Student: The target is the sorbose-specific phosphotransferase enzyme IIB component from bacteria: MTLVRIDNRLIHGQIIETWLPYTGAKNVVVANDELAHDILQQEIMSLAIPQAVKSSFVTVEEVPAIMSRLFSAPGDHDSIILFSSCADARRAFDSGFDFHVLNIGNVHYSPGKRQVSPSVALSDEDETCLRHLNRKGVELDFRCVPNDPVQVRF

The starting binder is a nanobody, numbered sequentially along its chain: QVQLQESGGGLVQPGGSLRLSCAASGRTLSDSSASWFRQAPGKEREFVATAFGGVDLAFYADSVQGRFTVSRDNAKNTVYLQMNSLKPEDTAVYYCAIRDLRFGRRPLSYWGQGTQVTVSS

Here is the predicted structure of the unmutated complex.
Amino acid sequence: MTLVRIDNRLIHGQIIETWLPYTGAKNVVVANDELAHDILQQEIMSLAIPQAVKSSFVTVEEVPAIMSRLFSAPGDHDSIILFSSCADARRAFDSGFDFHVLNIGNVHYSPGKRQVSPSVALSDEDETCLRHLNRKGVELDFRCVPNDPVQVRF
Amino acid sequence: QVQLQESGGGLVQPGGSLRLSCAASGRTLSDSSASWFRQAPGKEREFVATAFGGVDLAFYADSVQGRFTVSRDNAKNTVYLQMNSLKPEDTAVYYCAIRDLRFGRRPLSYWGQGTQVTVSS
């Protein structure tokens, strides 16, 4: 099971405590151009990740190749991939990262955005981006935390 | 098993209004997206509108923007399409669809049987 999620905070406690156990993910991929070059911030974020889980900090452009290699390798490839923005998720998709569901989990309010759920505020640009992905066949999921029960886990 | 039943179609004059309903059974709509599509004779099925679970967000086809409103009633497990200012070009069979989310896989789509809308003098 692979979770593709937009979260302005990227890695934080909600991811570790709810989504990571829910997915059974062995890999966490953080796709953010600025963070990919910020070793100190990567080390700080990695402190929150359990030892059994491999983390990777990559540019958005690297995502298609990295995910393709991960899915082609033998073994369990349950993963979480995180983008900080709708635009980054769209850029990865348009560059060849194929996914069918996008979770929009945490997008903070700022002036000019409209609050559409307790955890998600969208600008016009955000809505255009999500509409683009939806028109390309990506289903949009606005759950902040997993719903129980999702029954398909073996 | 998920079942969808559309209703509310019919014959209406140009400028008139209709409200379509799509009642779901076998699954709660609260976490699913619900969409309306339509198919006119001799044309491919086209997107009309989508409402998403848990958020105040809906997307519309350009041809219906400002005239149609999609909404949900989670207590009744039903999705609605309010169609105002109807035009002859809106004549079609209207289909309801919901998507069952499966992370890492294509969502399963469930379709209703359709309801006919005819806009004619």

Tutor: All structures and binding effects discussed here are computed predictions, not measurements.

Student: The first trial is p.Phe103Tyr/p.Gly104Ser, in the binder's CDR3. What happens?

Tutor: Phe103 lies against target Met1, Leu3, Trp19, Tyr22, Val101, Asp141 and Arg143, while Gly104 forms a backbone hydrogen bond with target Thr2. Predicted binding is unchanged, so the starting design remains our reference. Tyr103 only grazes target Gln151, and Ser104 brushes Met1 and Val101. The contacts do not explain why losing so much costs so little.

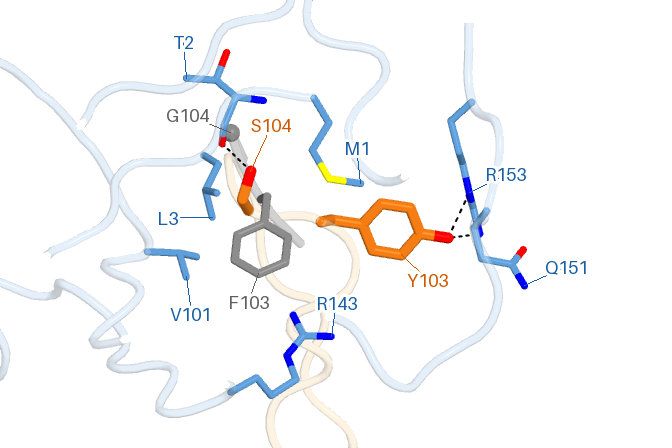
The p.Phe103Tyr/p.Gly104Ser swaps near target Met1, Thr2, Val101 and Gln151, with old side chains gray, new ones orange and target residues blue. In every panel, a dashed line is a polar contact in that particular model; the text follows the consensus of the predictions, so the two can differ.

Student: What about p.Leu101Pro/p.Phe103Pro?

Tutor: Leu101, also in CDR3, touches target Val101, Glu139 and Asp141, and Phe103 has the broad footprint just described. Predicted binding is stronger, and this becomes the reference. Pro101 meets target Leu140 and Asp141, and Pro103 meets Trp19, Asn103, Asp141 and Arg143. Binder Asp100 gains a salt bridge to target Arg143, though the hydrogen bonds from binder Ser33 and Gly104 disappear. The prolines may stiffen the loop in a useful shape, but neither can be credited alone.

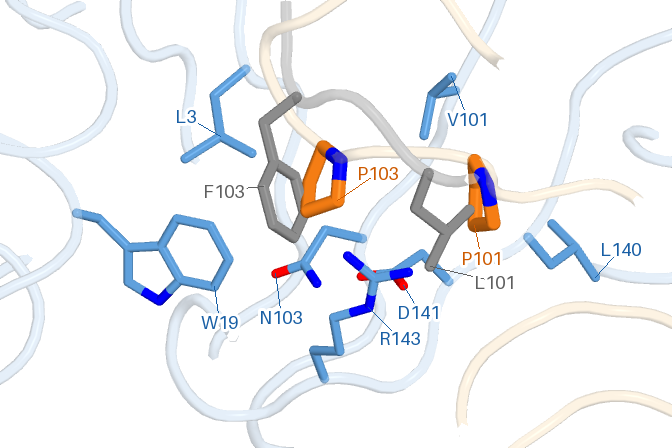
The p.Leu101Pro/p.Phe103Pro swaps near target Trp19, Leu140, Asp141 and Arg143, with the old binder laid onto the new pose.

Student: How does p.Gly104Val fare?

Tutor: Gly104 now only skims target Met1, Thr2 and Leu3. The swap is predicted to be neutral and is not kept. Val104 rests against Met1 and binder Ser33 regains its bond to target Glu139, but the Asp100 salt bridge and some proline contacts go. Gains and losses may cancel.

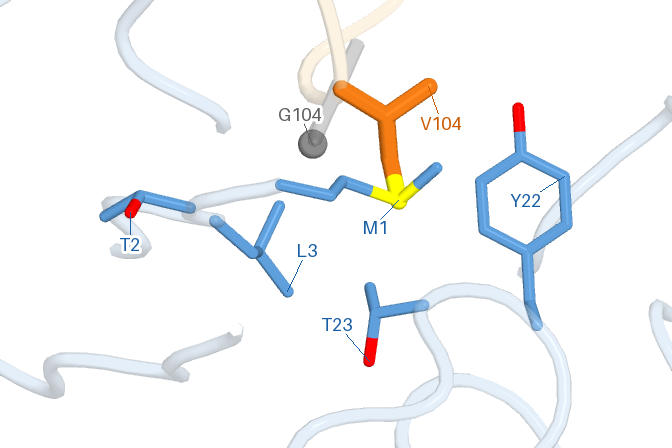
The p.Gly104Val swap beside target Met1, Thr2 and Leu3.

Student: And p.Pro101Asn/p.Pro107Phe?

Tutor: Pro101 contacts target Leu140 and Asp141, while Pro107, further along CDR3, contacts target Val101 and Glu139. Predicted binding is much weaker. Asn101 hydrogen-bonds to the Leu140 backbone, but Phe107 keeps only Glu139, and the Asp100 salt bridge is lost. Removing both prolines may loosen the loop, although their effects cannot be separated.

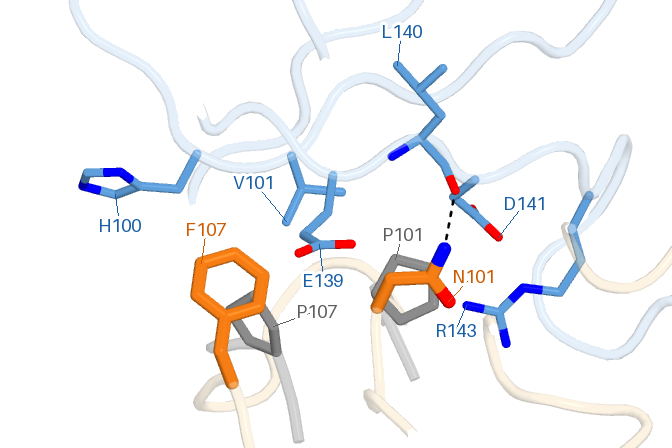
The p.Pro101Asn/p.Pro107Phe swaps near target Val101, Glu139, Leu140 and Asp141.

Student: What does p.Phe59Met do in CDR2?

Tutor: Phe59 nestles against Leu130, Arg131 and Asn134 on a target helix, and Leu140 on a strand. Predicted binding is sharply reduced. The variant cannot be placed reliably, so its contacts are unknown. Methionine is hydrophobic too, but a flexible chain probably cannot replace a broad, rigid ring here.

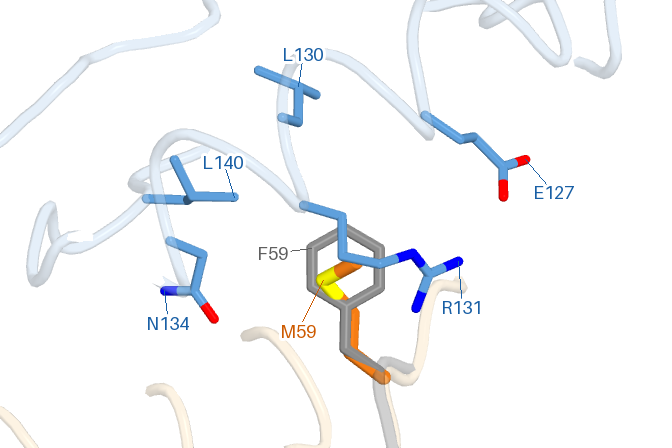
The p.Phe59Met swap near target Leu130, Arg131, Asn134 and Leu140, with the variant laid onto the earlier design's pose.

Student: What about p.Arg106Lys?

Tutor: In the reference, this CDR3 arginine has no lasting contact with the target. Predicted binding stays about the same, and the arginine is retained. Lys106 just brushes target Met1, and a few proline contacts slip. The swap preserves the charge at a seemingly peripheral position, which may explain the tolerance.

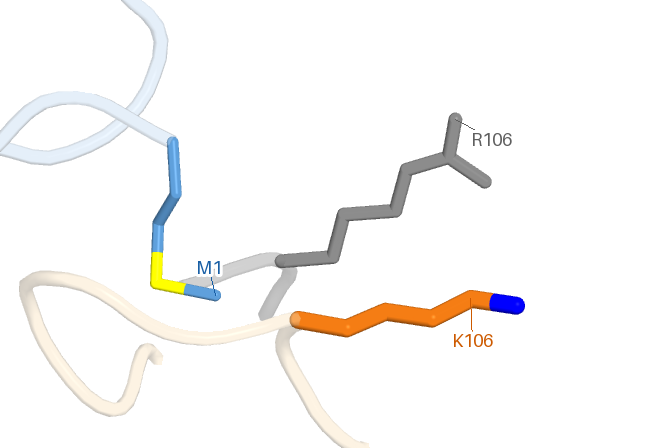
The p.Arg106Lys swap near target Met1.

Student: How about p.Val55Leu/p.Asp56Tyr, in CDR2?

Tutor: Val55 fits against target Val116, Ser117 and Phe142. Asp56 forms a salt bridge with target Arg114, and its backbone hydrogen-bonds to Arg114 and Val116. The pair is predicted to be strongly deleterious. No dependable pose emerges. The larger side chains may crowd this target strand and disrupt the backbone pairing, but either swap could be responsible.

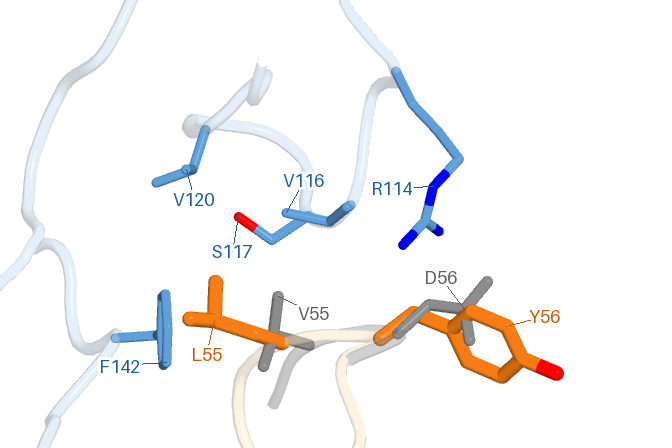
The p.Val55Leu/p.Asp56Tyr swaps near target Arg114, Val116, Ser117 and Phe142, with the variant laid onto the earlier design's pose.

Student: And p.Leu57Asp/p.Pro107Glu?

Tutor: Leu57, in CDR2, sits against target Leu122, Glu127 and Phe142, and Pro107 against target Val101 and Glu139. Predicted binding is far weaker, and the binder's placement is uncertain. Each swap would put a negative charge beside both hydrophobic residues and a target glutamate. Repulsion and the cost of shedding water are plausible causes at either site.

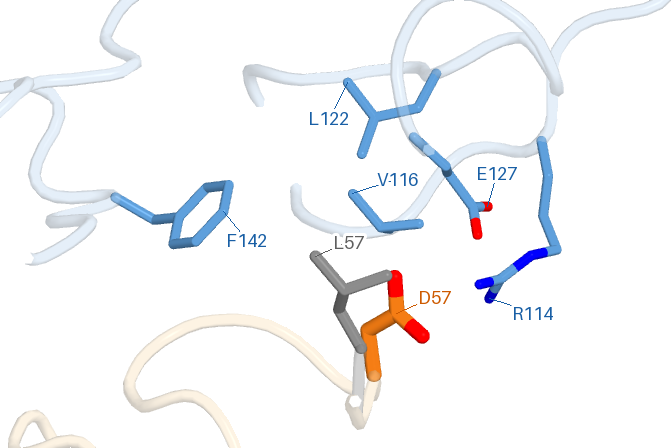
The p.Leu57Asp swap near target Leu122, Glu127 and Phe142, with the variant laid onto the earlier design's pose.

Student: What comes of p.Asp56Ser/p.Pro101Ala?

Tutor: Asp56 has its salt bridge and backbone bonds, and Pro101 touches target Leu140 and Asp141. Together the swaps are predicted to be neutral, so the reference stands. Ser56 loses the salt bridge but keeps the backbone bonds to target Arg114 and Val116, suggesting that these matter more than the charge. Ala101 still touches Asp141, and its backbone bonds to target Arg143. Binder Ser33 recovers its hydrogen bond, while Asp100 loses its salt bridge.

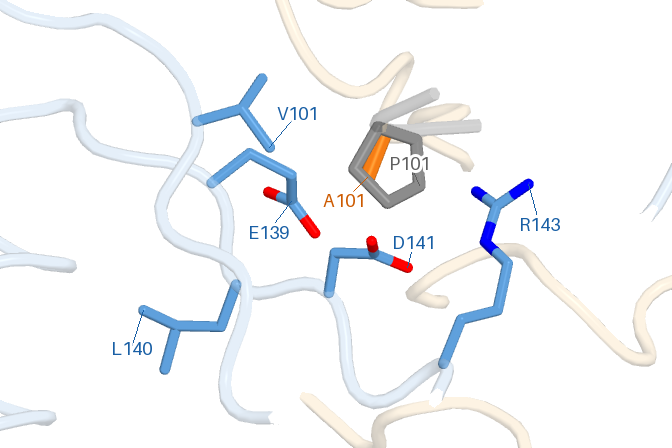
The p.Pro101Ala swap near target Leu140, Asp141 and Arg143.

Student: What happens with p.Ser33Asn, in CDR1?

Tutor: Ser33 makes only glancing contact with target Leu140. Predicted binding is improved, making this the new reference. Asn33 hydrogen-bonds to target Glu139 and to the backbone of Leu140. Its longer side chain, with an amide that both donates and accepts hydrogen bonds, seems to reach this strand better than serine does.

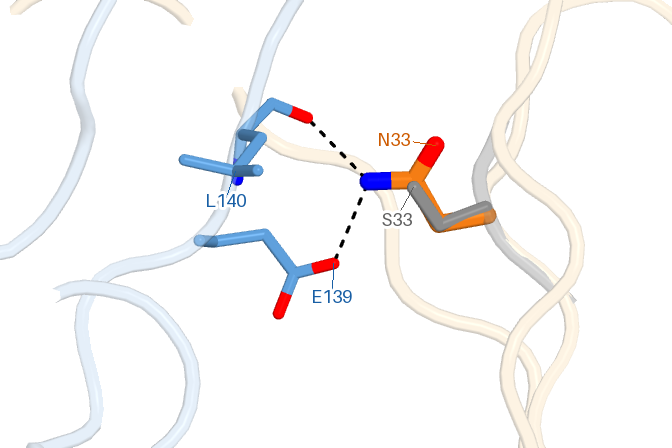
The p.Ser33Asn swap beside target Glu139 and Leu140.

Student: And p.Asp100Gln?

Tutor: Asp100, in CDR3, makes the salt bridge with target Arg143. Predicted binding is essentially unchanged, and the swap is not adopted. Gln100 finds no stable partner, while binder Pro103 picks up target Tyr22 and binder Arg105 leaves target Met1. The bridge appears dispensable, perhaps because water competes for these charges.

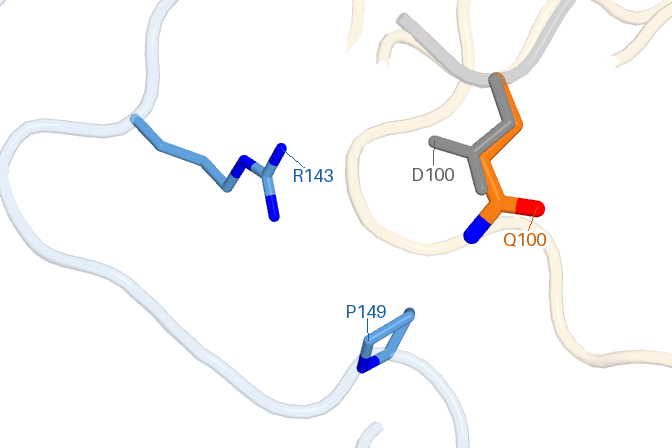
The p.Asp100Gln swap near target Arg143 and Pro149.

Student: How does p.Pro101Glu turn out?

Tutor: Pro101 now lies along target Glu139, Leu140 and Asp141. This swap is predicted to be highly deleterious. Glu101 gains a backbone bond to target Arg143, but its negative charge sits close to Glu139, and it touches Asp141 too. Repulsion is the likely problem. The Asp100 salt bridge also goes, but that loss is tolerated in other trials.

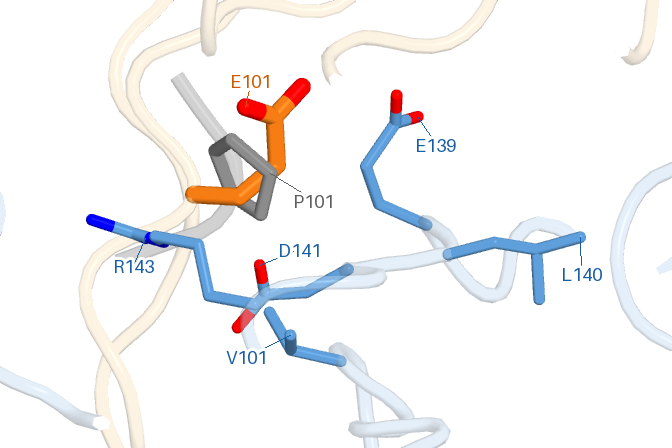
The p.Pro101Glu swap near target Glu139, Asp141 and Arg143.

Student: What about p.Phe59Ile?

Tutor: Phe59 still spans target Leu130, Arg131, Asn134 and Leu140. Predicted binding is greatly reduced. Ile59 keeps only Arg131, and nearby binder Leu57 loses target Leu122. Taken with the methionine result, this suggests that hydrophobicity is not enough and that the site needs the ring's size and flat shape.

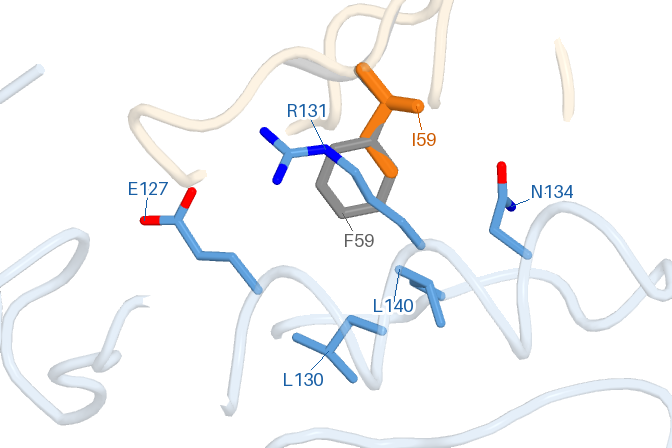
The p.Phe59Ile swap near target Leu130, Arg131, Asn134 and Leu140.

Student: And p.Ala34Gly/p.Arg99Ile?

Tutor: Ala34, in CDR1, makes no consistent target contact. Arg99, in CDR3, leans on target Glu139 and forms a salt bridge with it. Predicted binding is stronger, and both swaps enter the reference. Ile99 still touches Glu139 without the bridge, Gly34 stays off the target, and binder Asp31 gains contact with target Arg143. The loops may settle better, but the contacts do not clearly explain the gain, and neither swap is tested alone.

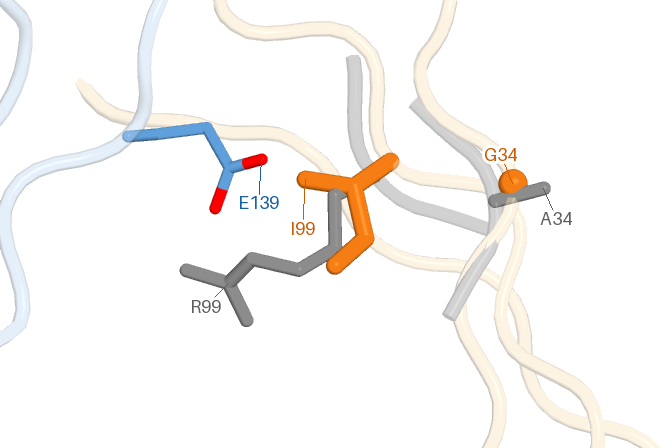
The p.Ala34Gly/p.Arg99Ile swaps, shown with target Glu139.

Student: What does p.Pro101Gly/p.Gly104Arg do?

Tutor: Pro101 covers target Glu139, Leu140 and Asp141, and Gly104 again has its backbone bond to target Thr2. Predicted binding is much weaker. Both new residues merely skim the target, and binder Pro103 shifts from target Asp141 and Arg143 toward Met1 and Tyr22. Glycine's flexibility or arginine's bulk may unseat the loop.

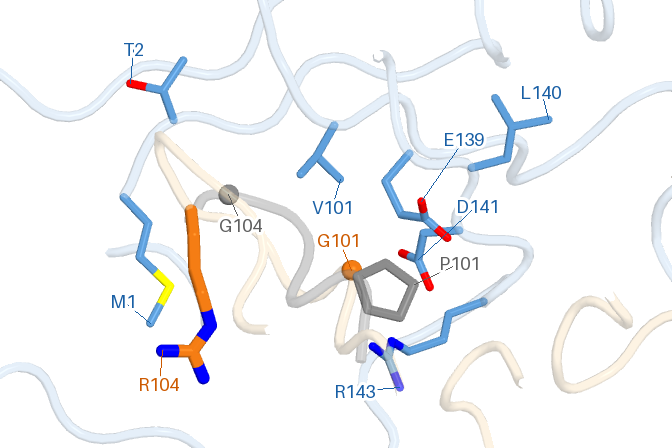
The p.Pro101Gly/p.Gly104Arg swaps near target Thr2, Glu139, Asp141 and Arg143.

Student: Which design is best overall?

Tutor: The one carrying p.Ser33Asn/p.Ala34Gly/p.Arg99Ile/p.Leu101Pro/p.Phe103Pro. Its predicted binding is far stronger than the starting design's, and its interface is confidently modelled.

Its sequence is: QVQLQESGGGLVQPGGSLRLSCAASGRTLSDSNGSWFRQAPGKEREFVATAFGGVDLAFYADSVQGRFTVSRDNAKNTVYLQMNSLKPEDTAVYYCAIIDPRPGRRPLSYWGQGTQVTVSS

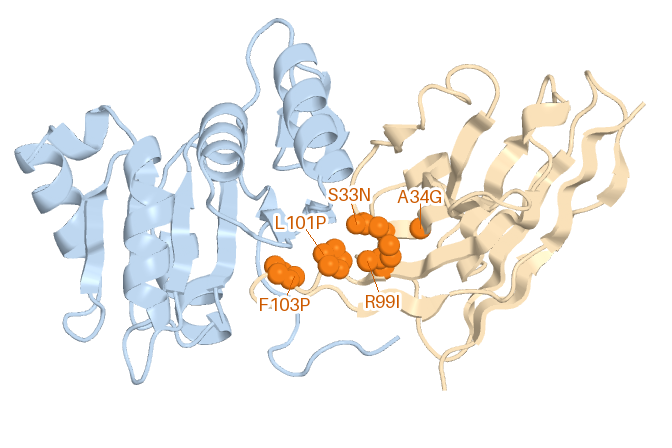
The whole final complex, with the target pale blue, the binder pale orange and side chains that differ from the start as orange spheres.

Student: So what does this target want from a binder?

Tutor: In CDR2, the predictions favor phenylalanine at binder position 59, against the target's helix and Leu140. They also favor keeping hydrophobic Val55 and Leu57 around target Phe142, and a small residue at 56 whose backbone pairs with target Val116, though that evidence comes from paired swaps.

Along the target strand from Glu139 to Asp141, they favor asparagine at binder position 33 for hydrogen bonding and a compact, nonpolar residue at 101. Pro101 with Pro103 is a favored combination, as is Gly34 with Ile99. The salt bridges from binder positions 56, 99 and 100 appear expendable.

The predictions argue against methionine or isoleucine at 59, enlarging 55 and 56 together, and acidic side chains facing the target's own acids, most clearly at 101.